# Shaping a minibinder to a nuclear transport factor 2 family protein

The target was a nuclear transport factor 2 family protein from Alteromonadales; the sequence shown may represent only one of its domains.

Target sequence: MKTTRTIMASAFLSLLSVGVMAKADCTADCQLSKVNQYFDALDTVSYKGSTVADIDALIGLMHDEVKYEHVEYLANFDKPAWRRAFLRNHESGRYDSATNREIRVLRTIPGKNHVAVEYAYGFNQADGSWQRQEPRLAVFGFKEGKISLIRELW

The starting design was an 87-residue minibinder: RRRRRELLRQLARDRGSFSDDEKLAAFQSLIRAFRSDSPDDDDDDERDMLRIFVQDVIEYIAGGGLHDVSDDLRDLARELVRLLARR

Structure prediction before any mutation:
Amino acid sequence: MKTTRTIMASAFLSLLSVGVMAKADCTADCQLSKVNQYFDALDTVSYKGSTVADIDALIGLMHDEVKYEHVEYLANFDKPAWRRAFLRNHESGRYDSATNREIRVLRTIPGKNHVAVEYAYGFNQADGSWQRQEPRLAVFGFKEGKISLIRELW
Amino acid sequence: RRRRRELLRQLARDRGSFSDDEKLAAFQSLIRAFRSDSPDDDDDDERDMLRIFVQDVIEYIAGGGLHDVSDDLRDLARELVRLLARR
């Protein structure tokens, strides 16, 4: 009787734990994972041999209400406009020269539903080194487990 | 002066046929021209063509472009945006 009630109580706590985990949809670890997924997808899209399917995979990380903002260039794109910018670059061959580039996340600072990110483009060299370009600052915002803001500050 | 206007018209006519290297050279030429001579405030057509060209650069950057280009080209693009913002 004691053992059976302990098992039943553990089962209830397990069910409640699953419910609580589902309601805490995207914590800091989830948000950091999505930042890394974004830069991996951007690297794939912005590379020689990329496809429209790669663009759709990148855009699929975004909330429908996403905003891409580039402060220094006064850019402000919604999801459809941002998808069109990738398509235009792809169709005009602008990615065809990108054969040794790799984007790396250097540092992250998680906040409430936002992550500040230091990242850099770089060029993989024949000697195995990665020649880093100047680091860049971006702020990522999140809504409903998806990226809802990317603000470039470089 | 008339040289940068002629270049802007040529770029507007032939926009889709330029290679990336040709676009880079055109950006450098436009920046050099505007650094040496401010946009004509009385020439609305020149300013409109420059806005179209700057918008094309902004879309290129937003779509993962210019990430492979030098800091000098990025600085030139920022200067173009600031020139247009002066009114």
């Amino acid at each position: 009787m004691k053992t059976t009630r302990t098992i039943m109580a553990s089962a209830f706590l397990s069910l409640l734990s699953v419910g609580v985990m589902a309601k805490a949809d995207c914590t800091a670890d989830c948000q950091l994972s999505k930042v890394n997924q974004y830069f991996d997808a951007l690297d794939t899209v912005s590379y020689k041999g990329s496809t429209v399917a790669d663009i759709d995979a990148l855009i699929g990380l975004m909330h429908d209400e996403v905003k891409y903002e580039h402060v220094e260039y006064l850019a402000n794109f919604d999801k459809p406009a941002w998808r069109r910018a990738f398509l235009r670059n792809h169709e005009s061959g602008r990615y065809d020269s990108a054969t040794n580039r790799e984007i790396r996340v250097l540092r992250t600072i998680p906040g409430k539903n936002h992550v500040a990110v230091e990242y850099a483009y770089g060029f993989n060299q024949a000697d195995g080194s990665w020649q880093r370009q100047e680091p860049r600052l971006a702020v990522f915002g999140f809504k409903e487990g998806k990226i809802s803001l990317i603000r470039e500050l470089w | 002066r008339r040289r940068r206007r002629e270049l802007l018209r040529q770029l507007a006519r032939d926009r889709g046929s330029f290679s990336d290297d040709e676009k880079l050279a055109a950006f450098q030429s436009l920046i050099r021209a505007f650094r040496s001579d401010s946009p004509d405030d009385d020439d609305d057509d020149e300013r409109d063509m420059l806005r179209i060209f700057v918008q094309d650069v902004i879309e290129y950057i937003a779509g993962g472009g210019l990430h492979d280009v030098s800091d000098d080209l990025r600085d030139l693009a920022r200067e173009l945006v600031r020139l247009l913002a002066r009114r």

The site on the target combined aromatic side chains, including Tyr73, Phe77, Trp82, Phe86 and Tyr121, with charged ones such as Glu72, Arg88, Arg94 and Arg136. The binder met it mainly through helices 3 and 4 and the loop between them. All structures and binding effects described here were computed, and none was measured.

Each step mutated the current lead, the best design up to that point, and was judged against it.

## Glu59Gln + Asp71Glu

For Glu59Gln + Asp71Glu, the predicted binding verdict was neutral. In helix 3, Gln59 still lay against target Phe77 but exchanged a salt bridge to target Arg88 for a hydrogen bond, suggesting that the charge was dispensable. In helix 4, the longer Glu71 approached the like charge of target Glu134. The starting design remained the lead.

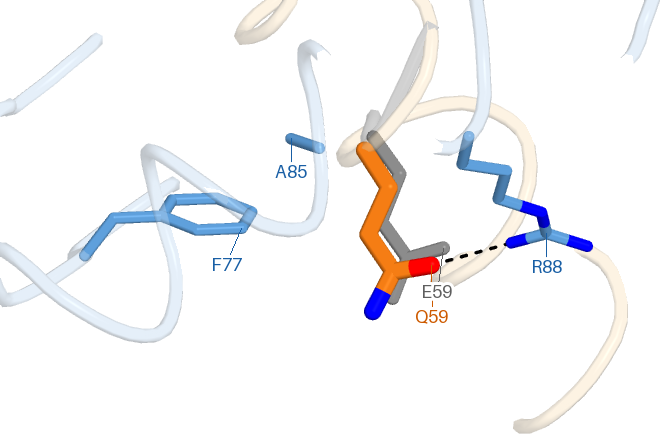
Glu59Gln beside target Phe77, Ala85 and Arg88, with the old side chain gray, the new one orange and target residues blue. These views use one predicted model apiece and draw its polar contacts as dashes; some don't hold up in repeat predictions, and the text doesn't count them.

## His67Tyr + Arg74Ala

When His67Tyr + Arg74Ala was introduced, binding was predicted not to change. Loop residue His67 had touched target Tyr121; tyrosine also reached target Ser46, Arg101 and Ile103. In helix 4, Ala74 kept the backbone hydrogen bond to target Tyr73, losing both contact with target Trp154 and an unfavorable proximity to target Arg136. Gains and losses may have cancelled, and neither mutation was kept.

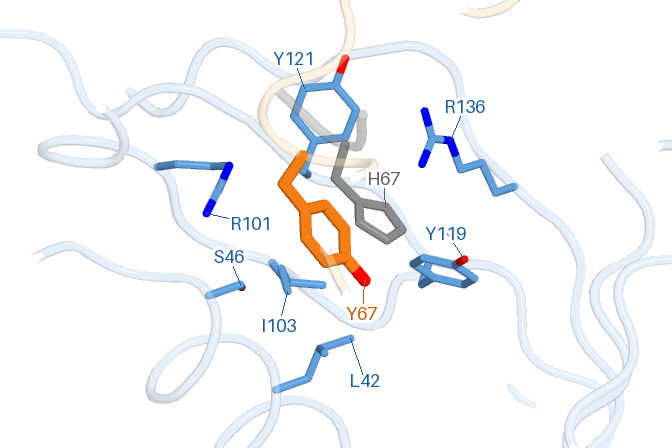
His67Tyr among target Ser46, Arg101, Ile103 and Tyr121.

## Ile58Gln

With Ile58Gln in the binder, predicted binding improved greatly. Isoleucine in helix 3 had rested against target Tyr73, Ala75 and Phe77. Glutamine still touched Ala75 and Phe77, and also hydrogen-bonded to the target backbone at Tyr73 and Leu74. This greasy-looking patch thus offered polar main-chain groups that a hydrocarbon could not satisfy, the likely source of the gain. The variant became the current lead.

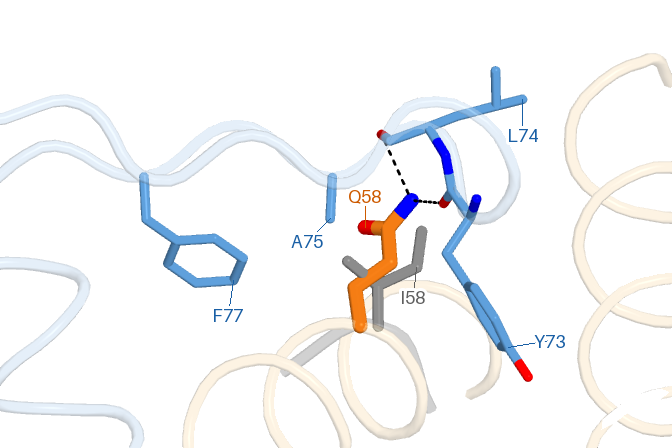
Ile58Gln beside target Tyr73, Leu74, Ala75 and Phe77.

## His67Trp

The His67Trp variant was expected to bind on par with the current lead. Histidine had touched target Tyr121 and Trp154 and hydrogen-bonded to Arg136. Tryptophan kept Tyr121, spread over target Ser97, Ala98, Arg101 and Phe123, and made a backbone hydrogen bond to target Gln133. The broader surface apparently only replaced what was lost, and histidine stayed.

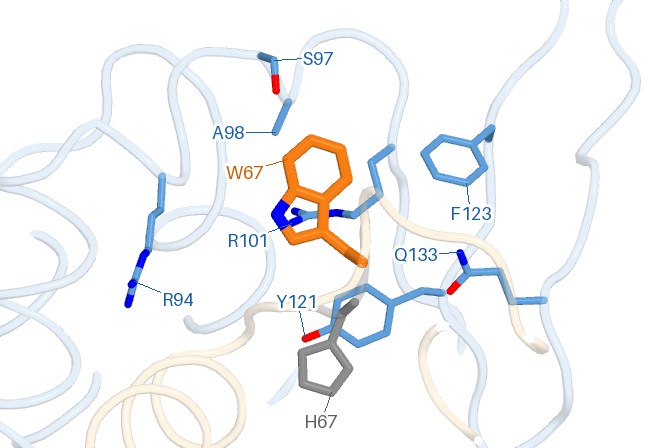
His67Trp with target Ser97, Ala98, Arg101, Tyr121, Phe123 and Gln133.

## Ala62Tyr + Gly63Thr

For Ala62Tyr + Gly63Thr, the predicted verdict was strongly unfavorable. In helix 3, Tyr62 touched target Tyr68 and Phe77 as alanine had, but lost the backbone hydrogen bond to target Trp82. Thr63 gained contact with target Ala85 and Phe86, trading glycine's backbone bonds to target Asn89 and Tyr95 for a side-chain bond to Asn89. Added bulk may have displaced the helix, though either mutation could have been responsible. Both were dropped.

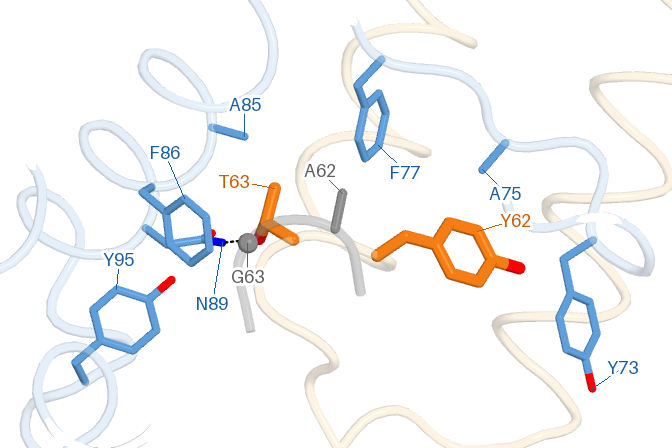
Ala62Tyr + Gly63Thr near target Phe77, Ala85, Phe86, Asn89 and Tyr95.

## Arg15Trp + Asp71Glu

Introducing Arg15Trp + Asp71Glu was predicted to improve binding. Loop residue Arg15 had sat near target Arg94, whereas tryptophan made no lasting contact. Position 71 remained acidic and close to target Glu134. Relief of repulsion between the arginines was a plausible explanation, but neither mutation was tested alone, and the binder's 67–68 loop also gained contacts. The pair entered the current lead.

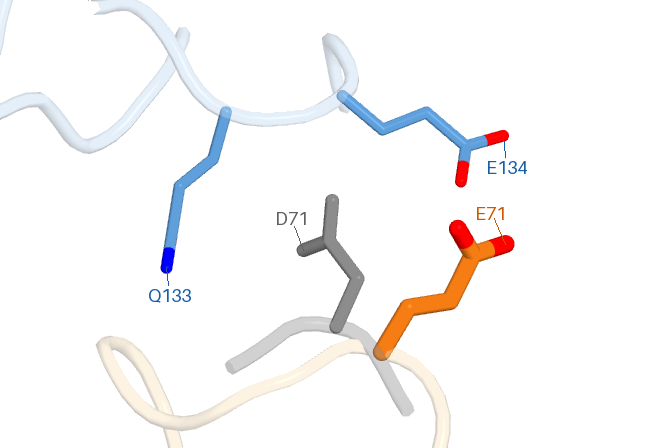
Asp71Glu near target Gln133 and Glu134.

## Tyr60Met

With Tyr60Met in the binder, predicted binding held steady. Methionine in helix 3 preserved contact with target Arg94 but lost tyrosine's side-chain contact and backbone hydrogen bond with target Asn89. The backbone of binder Glu59 bonded to Asn89 instead, perhaps compensating. Tyrosine was retained.

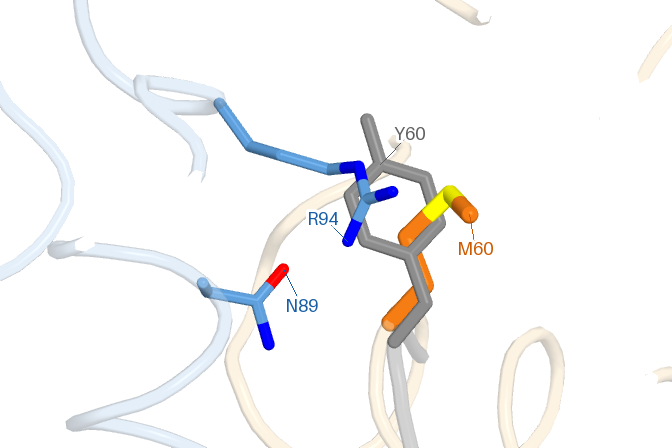
Tyr60Met beside target Asn89 and Arg94.

## Asp68Trp + Val81Tyr

The Asp68Trp + Val81Tyr variant was expected to bind far more loosely than the current lead. Loop residue Asp68 had formed a salt bridge with target Arg101, touched target Tyr121 and Phe123, and bonded through its backbone to target Gln133. Tryptophan merely grazed Arg101. In helix 4, Tyr81 added a hydrogen bond to the backbone of target Tyr73 and contact with target Leu74, but binder Arg78 and Arg82 lost interactions nearby. Either the lost loop contacts or crowding could have explained the decline, and the pair was discarded.

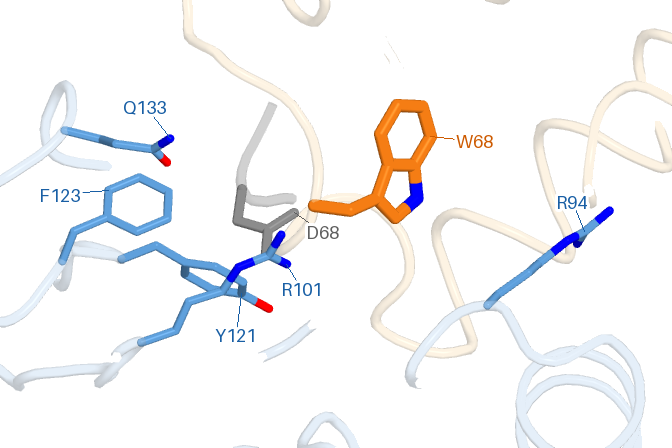
Asp68Trp with target Arg101, Tyr121, Phe123 and Gln133.

## Arg82Lys

For Arg82Lys, the predicted verdict was neutral. Lysine in helix 4 maintained the salt bridge to target Glu72, while giving up arginine's hydrogen bond to that residue's backbone and its contact with target Leu74. The positive charge seemed to matter more than the group carrying it. The lead was unchanged.

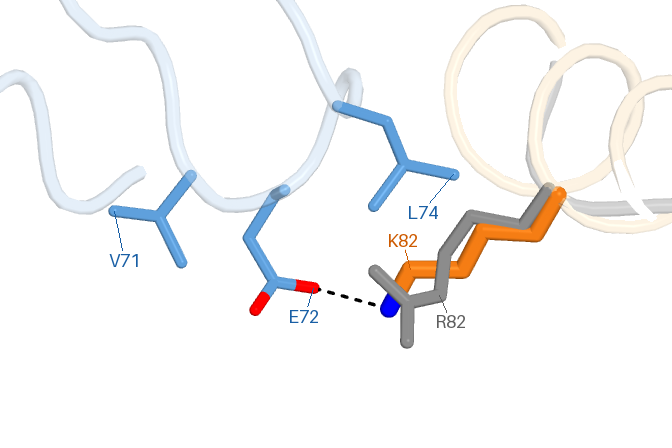
Arg82Lys beside target Val71, Glu72 and Leu74.

## Glu59Gln + Arg74Tyr

Introducing Glu59Gln + Arg74Tyr was predicted to impair binding severely. Gln59 again replaced the salt bridge to target Arg88 with a hydrogen bond. Tyr74 kept arginine's contacts with target Tyr73 and Trp154 and leaned against target Arg136, while binder His67 lost its hydrogen bonds to Arg136 and Tyr121. Because Gln59 had been tolerated earlier, suspicion fell on the rigid ring at 74 disturbing the loop, although this was not isolated. Neither mutation was kept.

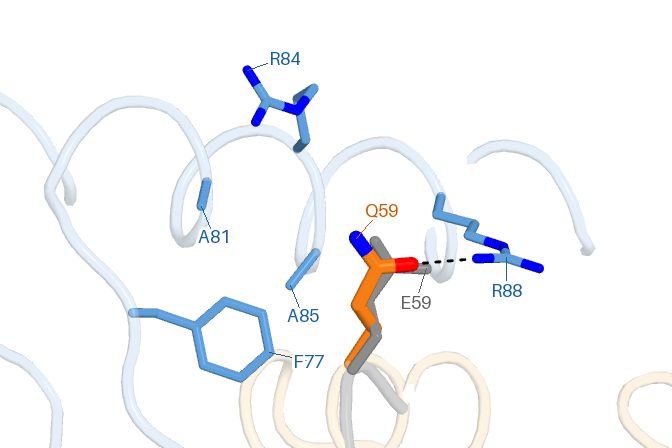
Glu59Gln near target Phe77, Ala85 and Arg88.

## Glu71Gln

With Glu71Gln in the binder, predicted binding stayed level. The neutral amide removed the like-charge pairing with target Glu134 and only brushed that residue. The repulsion had probably been weak, as is common where water screens charges. Glutamate stayed.

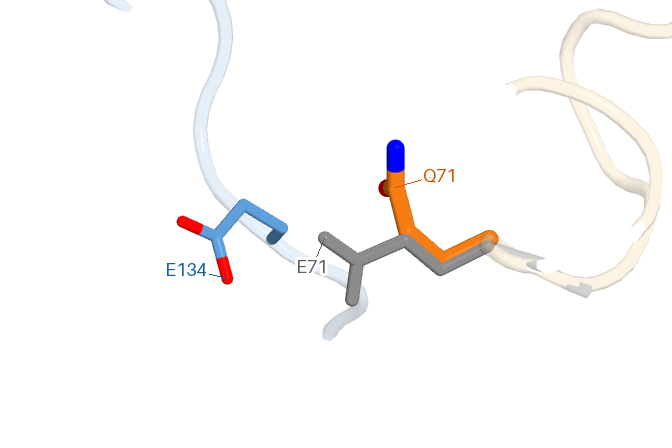
Glu71Gln near target Glu134.

## His67Tyr + Glu71Arg

The His67Tyr + Glu71Arg variant was expected to bind more loosely than the current lead. Arg71 formed a salt bridge with target Glu134. Tyr67 bonded to the backbone of target Ser46 and touched target Arg101 and Tyr121, but surrendered histidine's hydrogen bonds to Tyr121 and Arg136 and its contact with Trp154. Binder Asp56 also lost its salt bridge to target Arg88. The new interactions apparently did not cover these losses, and the pair was dropped.

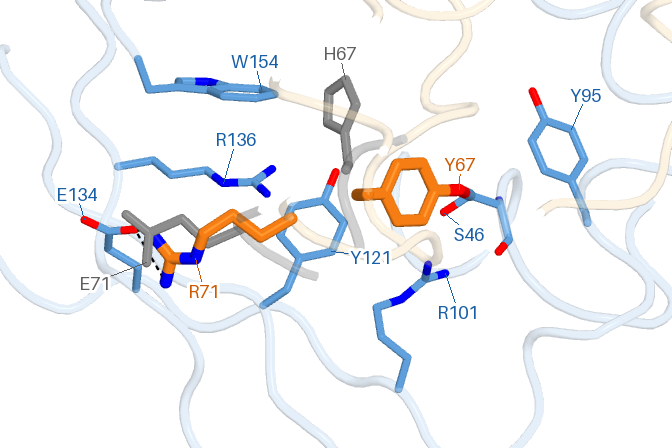
His67Tyr + Glu71Arg with target Ser46, Arg101, Tyr121, Glu134, Arg136 and Trp154.

## Gln58Ile + Arg82Asn

For Gln58Ile + Arg82Asn, the predicted verdict was strongly unfavorable. Restoring isoleucine removed the hydrogen bonds to the target backbone at Tyr73 and Leu74. The short, neutral Asn82 lost the salt bridge to target Glu72 and found no lasting partner, and the binder shifted on the target. The result agreed with the earlier gain from Gln58, leaving the share of Asn82 uncertain. The lead stood.

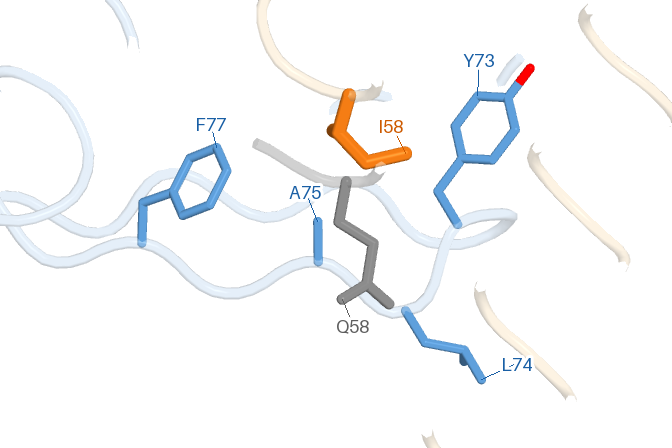
Gln58Ile beside target Tyr73, Leu74, Ala75 and Phe77.

## Gly16Val + Gly63Thr

Introducing Gly16Val + Gly63Thr was predicted to improve binding. Loop residue Gly16 had scarcely reached target Arg94, whereas valine settled against it, and binder Asp56 switched its salt bridge from Arg88 to Arg94. Thr63 replaced glycine's backbone bonds with a side-chain hydrogen bond to target Tyr95 and contact with target Ala85 and Phe86. Both residues plausibly filled unused space. Threonine's acceptance here also suggested that Tyr62, alone or combined with it, had caused the earlier decline. This variant became the current lead.

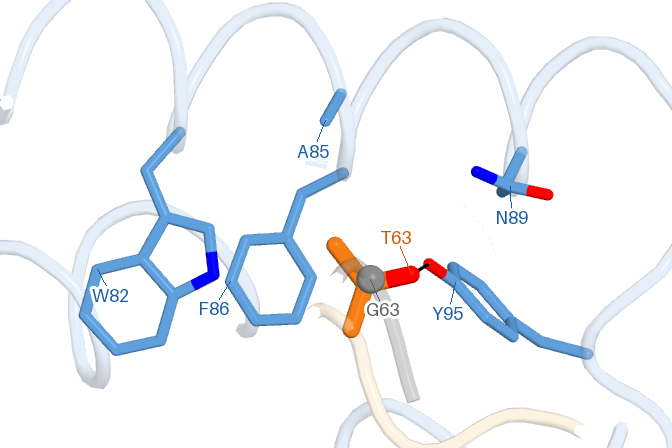
Gly63Thr among target Trp82, Ala85, Phe86, Asn89 and Tyr95.

## His67Trp + Arg86Leu

With His67Trp + Arg86Leu in the binder, predicted binding held steady. Trp67 kept the contacts with target Tyr121 and Gln133, exchanging Trp154 for Arg101 and Phe123. In helix 4, Leu86 reached target Leu74, where arginine had had no regular partner. The extra hydrophobic contact brought no evident benefit, and neither mutation was adopted.

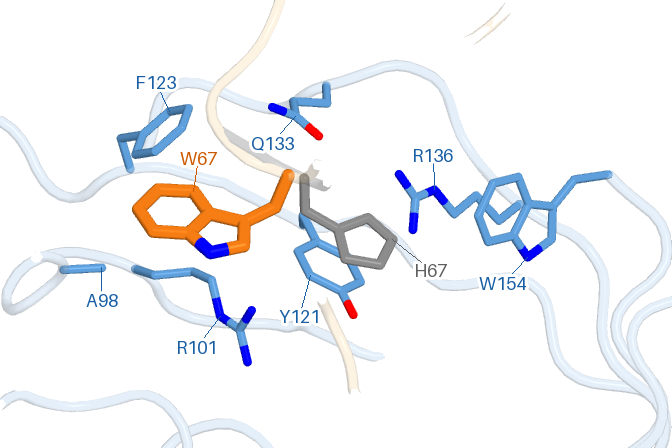
His67Trp with target Arg101, Tyr121, Phe123, Gln133 and Trp154.

## Tyr60Met + Val69Ala

The Tyr60Met + Val69Ala variant was expected to bind more loosely than the current lead. Met60 touched target Arg94 as tyrosine had, and loop position 69 had no lasting target contact in either form, so the direct contacts did not explain the result. Binder Asp56 lost its salt bridge to Arg94 and His67 its bond to target Gln133. With Met60 tolerated earlier, weaker internal support for the loop was one possibility. The pair was discarded.

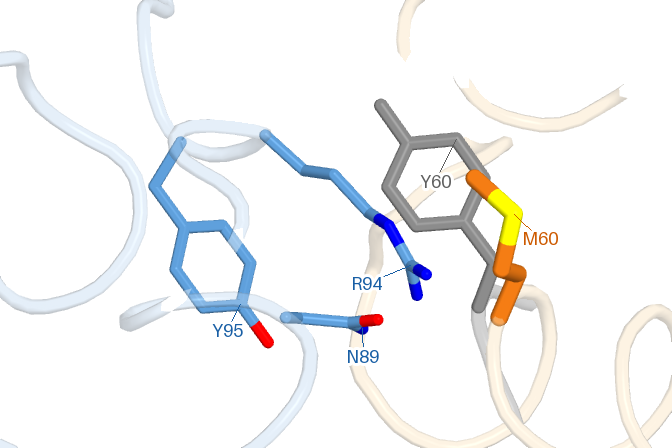
Tyr60Met near target Asn89, Arg94 and Tyr95.

## Glu71Pro

For Glu71Pro, the predicted verdict was neutral. Glutamate had only skimmed target Arg136, and proline only skimmed target Glu134, which now formed a salt bridge with binder Arg74. Tolerance of so different a residue suggested that position 71 was peripheral. The lead was unchanged.

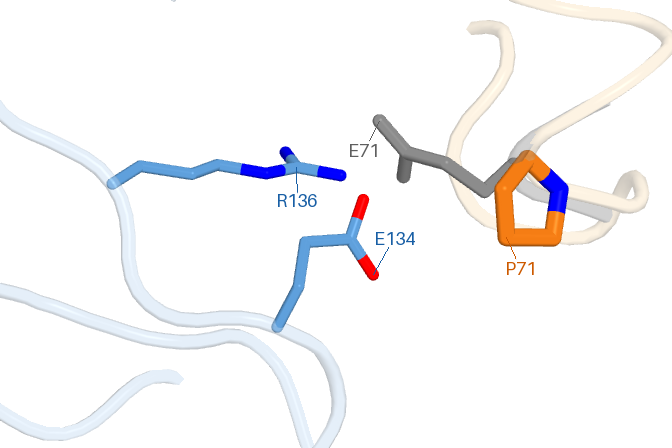
Glu71Pro near target Glu134 and Arg136.

## Arg78Gln + Val81Gly

Introducing Arg78Gln + Val81Gly was predicted to impair binding severely. Arg78 had lain across target Glu72 and Tyr73; glutamine hydrogen-bonded to Glu72 but left Tyr73. Gly81 lost valine's light touch on that tyrosine, and binder Val57 and the backbone of Arg74 lost their interactions with it too. The enclosure around Tyr73 seemed to have loosened, perhaps partly because glycine destabilizes helices. Neither mutation was kept.

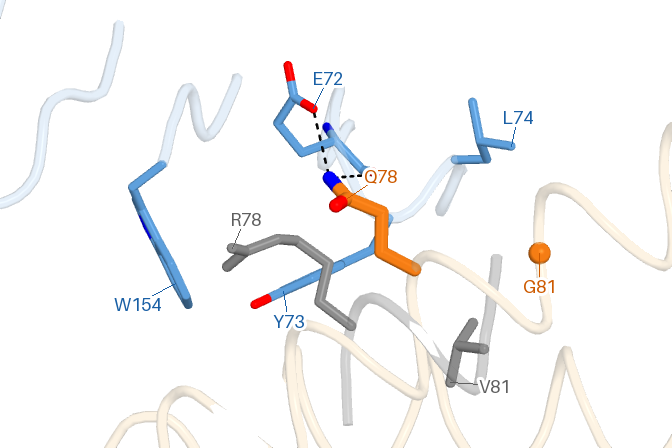
Arg78Gln + Val81Gly beside target Glu72, Tyr73, Leu74 and Trp154.

## The resulting design

The best design carried Arg15Trp + Gly16Val + Ile58Gln + Gly63Thr + Asp71Glu. It was predicted to bind far better than the starting design, with a confidently modelled interface.

Final sequence: RRRRRELLRQLARDWVSFSDDEKLAAFQSLIRAFRSDSPDDDDDDERDMLRIFVQDVQEYIATGGLHDVSEDLRDLARELVRLLARR

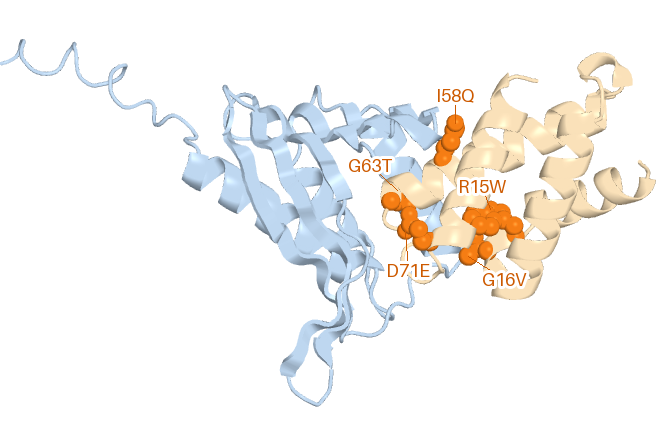
The final complex, with the target pale blue, the binder pale orange and side chains that differ from the start as orange spheres.

## What the target wants from a binder

The predictions favored helix 3 as the core of the interface. The clearest preference was for glutamine at binder position 58, hydrogen-bonding to the target backbone at Tyr73 and Leu74. Small Ala62 suited target Tyr68, Phe77 and Trp82, while Thr63 offered a methyl group and a hydroxyl to the pocket formed by target Ala85, Phe86 and Tyr95. Around target Arg94, the favored arrangement was an acidic Asp56, contact from Val16 and Tyr60, and no positive charge at 15.

Target Tyr73 was best enclosed by binder Val57, Ile61, Arg78 and the backbone of residue 74, with arginine or lysine at 82 pairing with target Glu72. Larger rings at 67 brought no predicted gain, and position 71 accepted acidic, amide and proline side chains.

The predictions argued against isoleucine at 58 and, less certainly because these mutations came in pairs, against bulky aromatics at 62, 68, 74 and 81, trimming the side chains at 69, 78 and 81, and removing the charge at 82.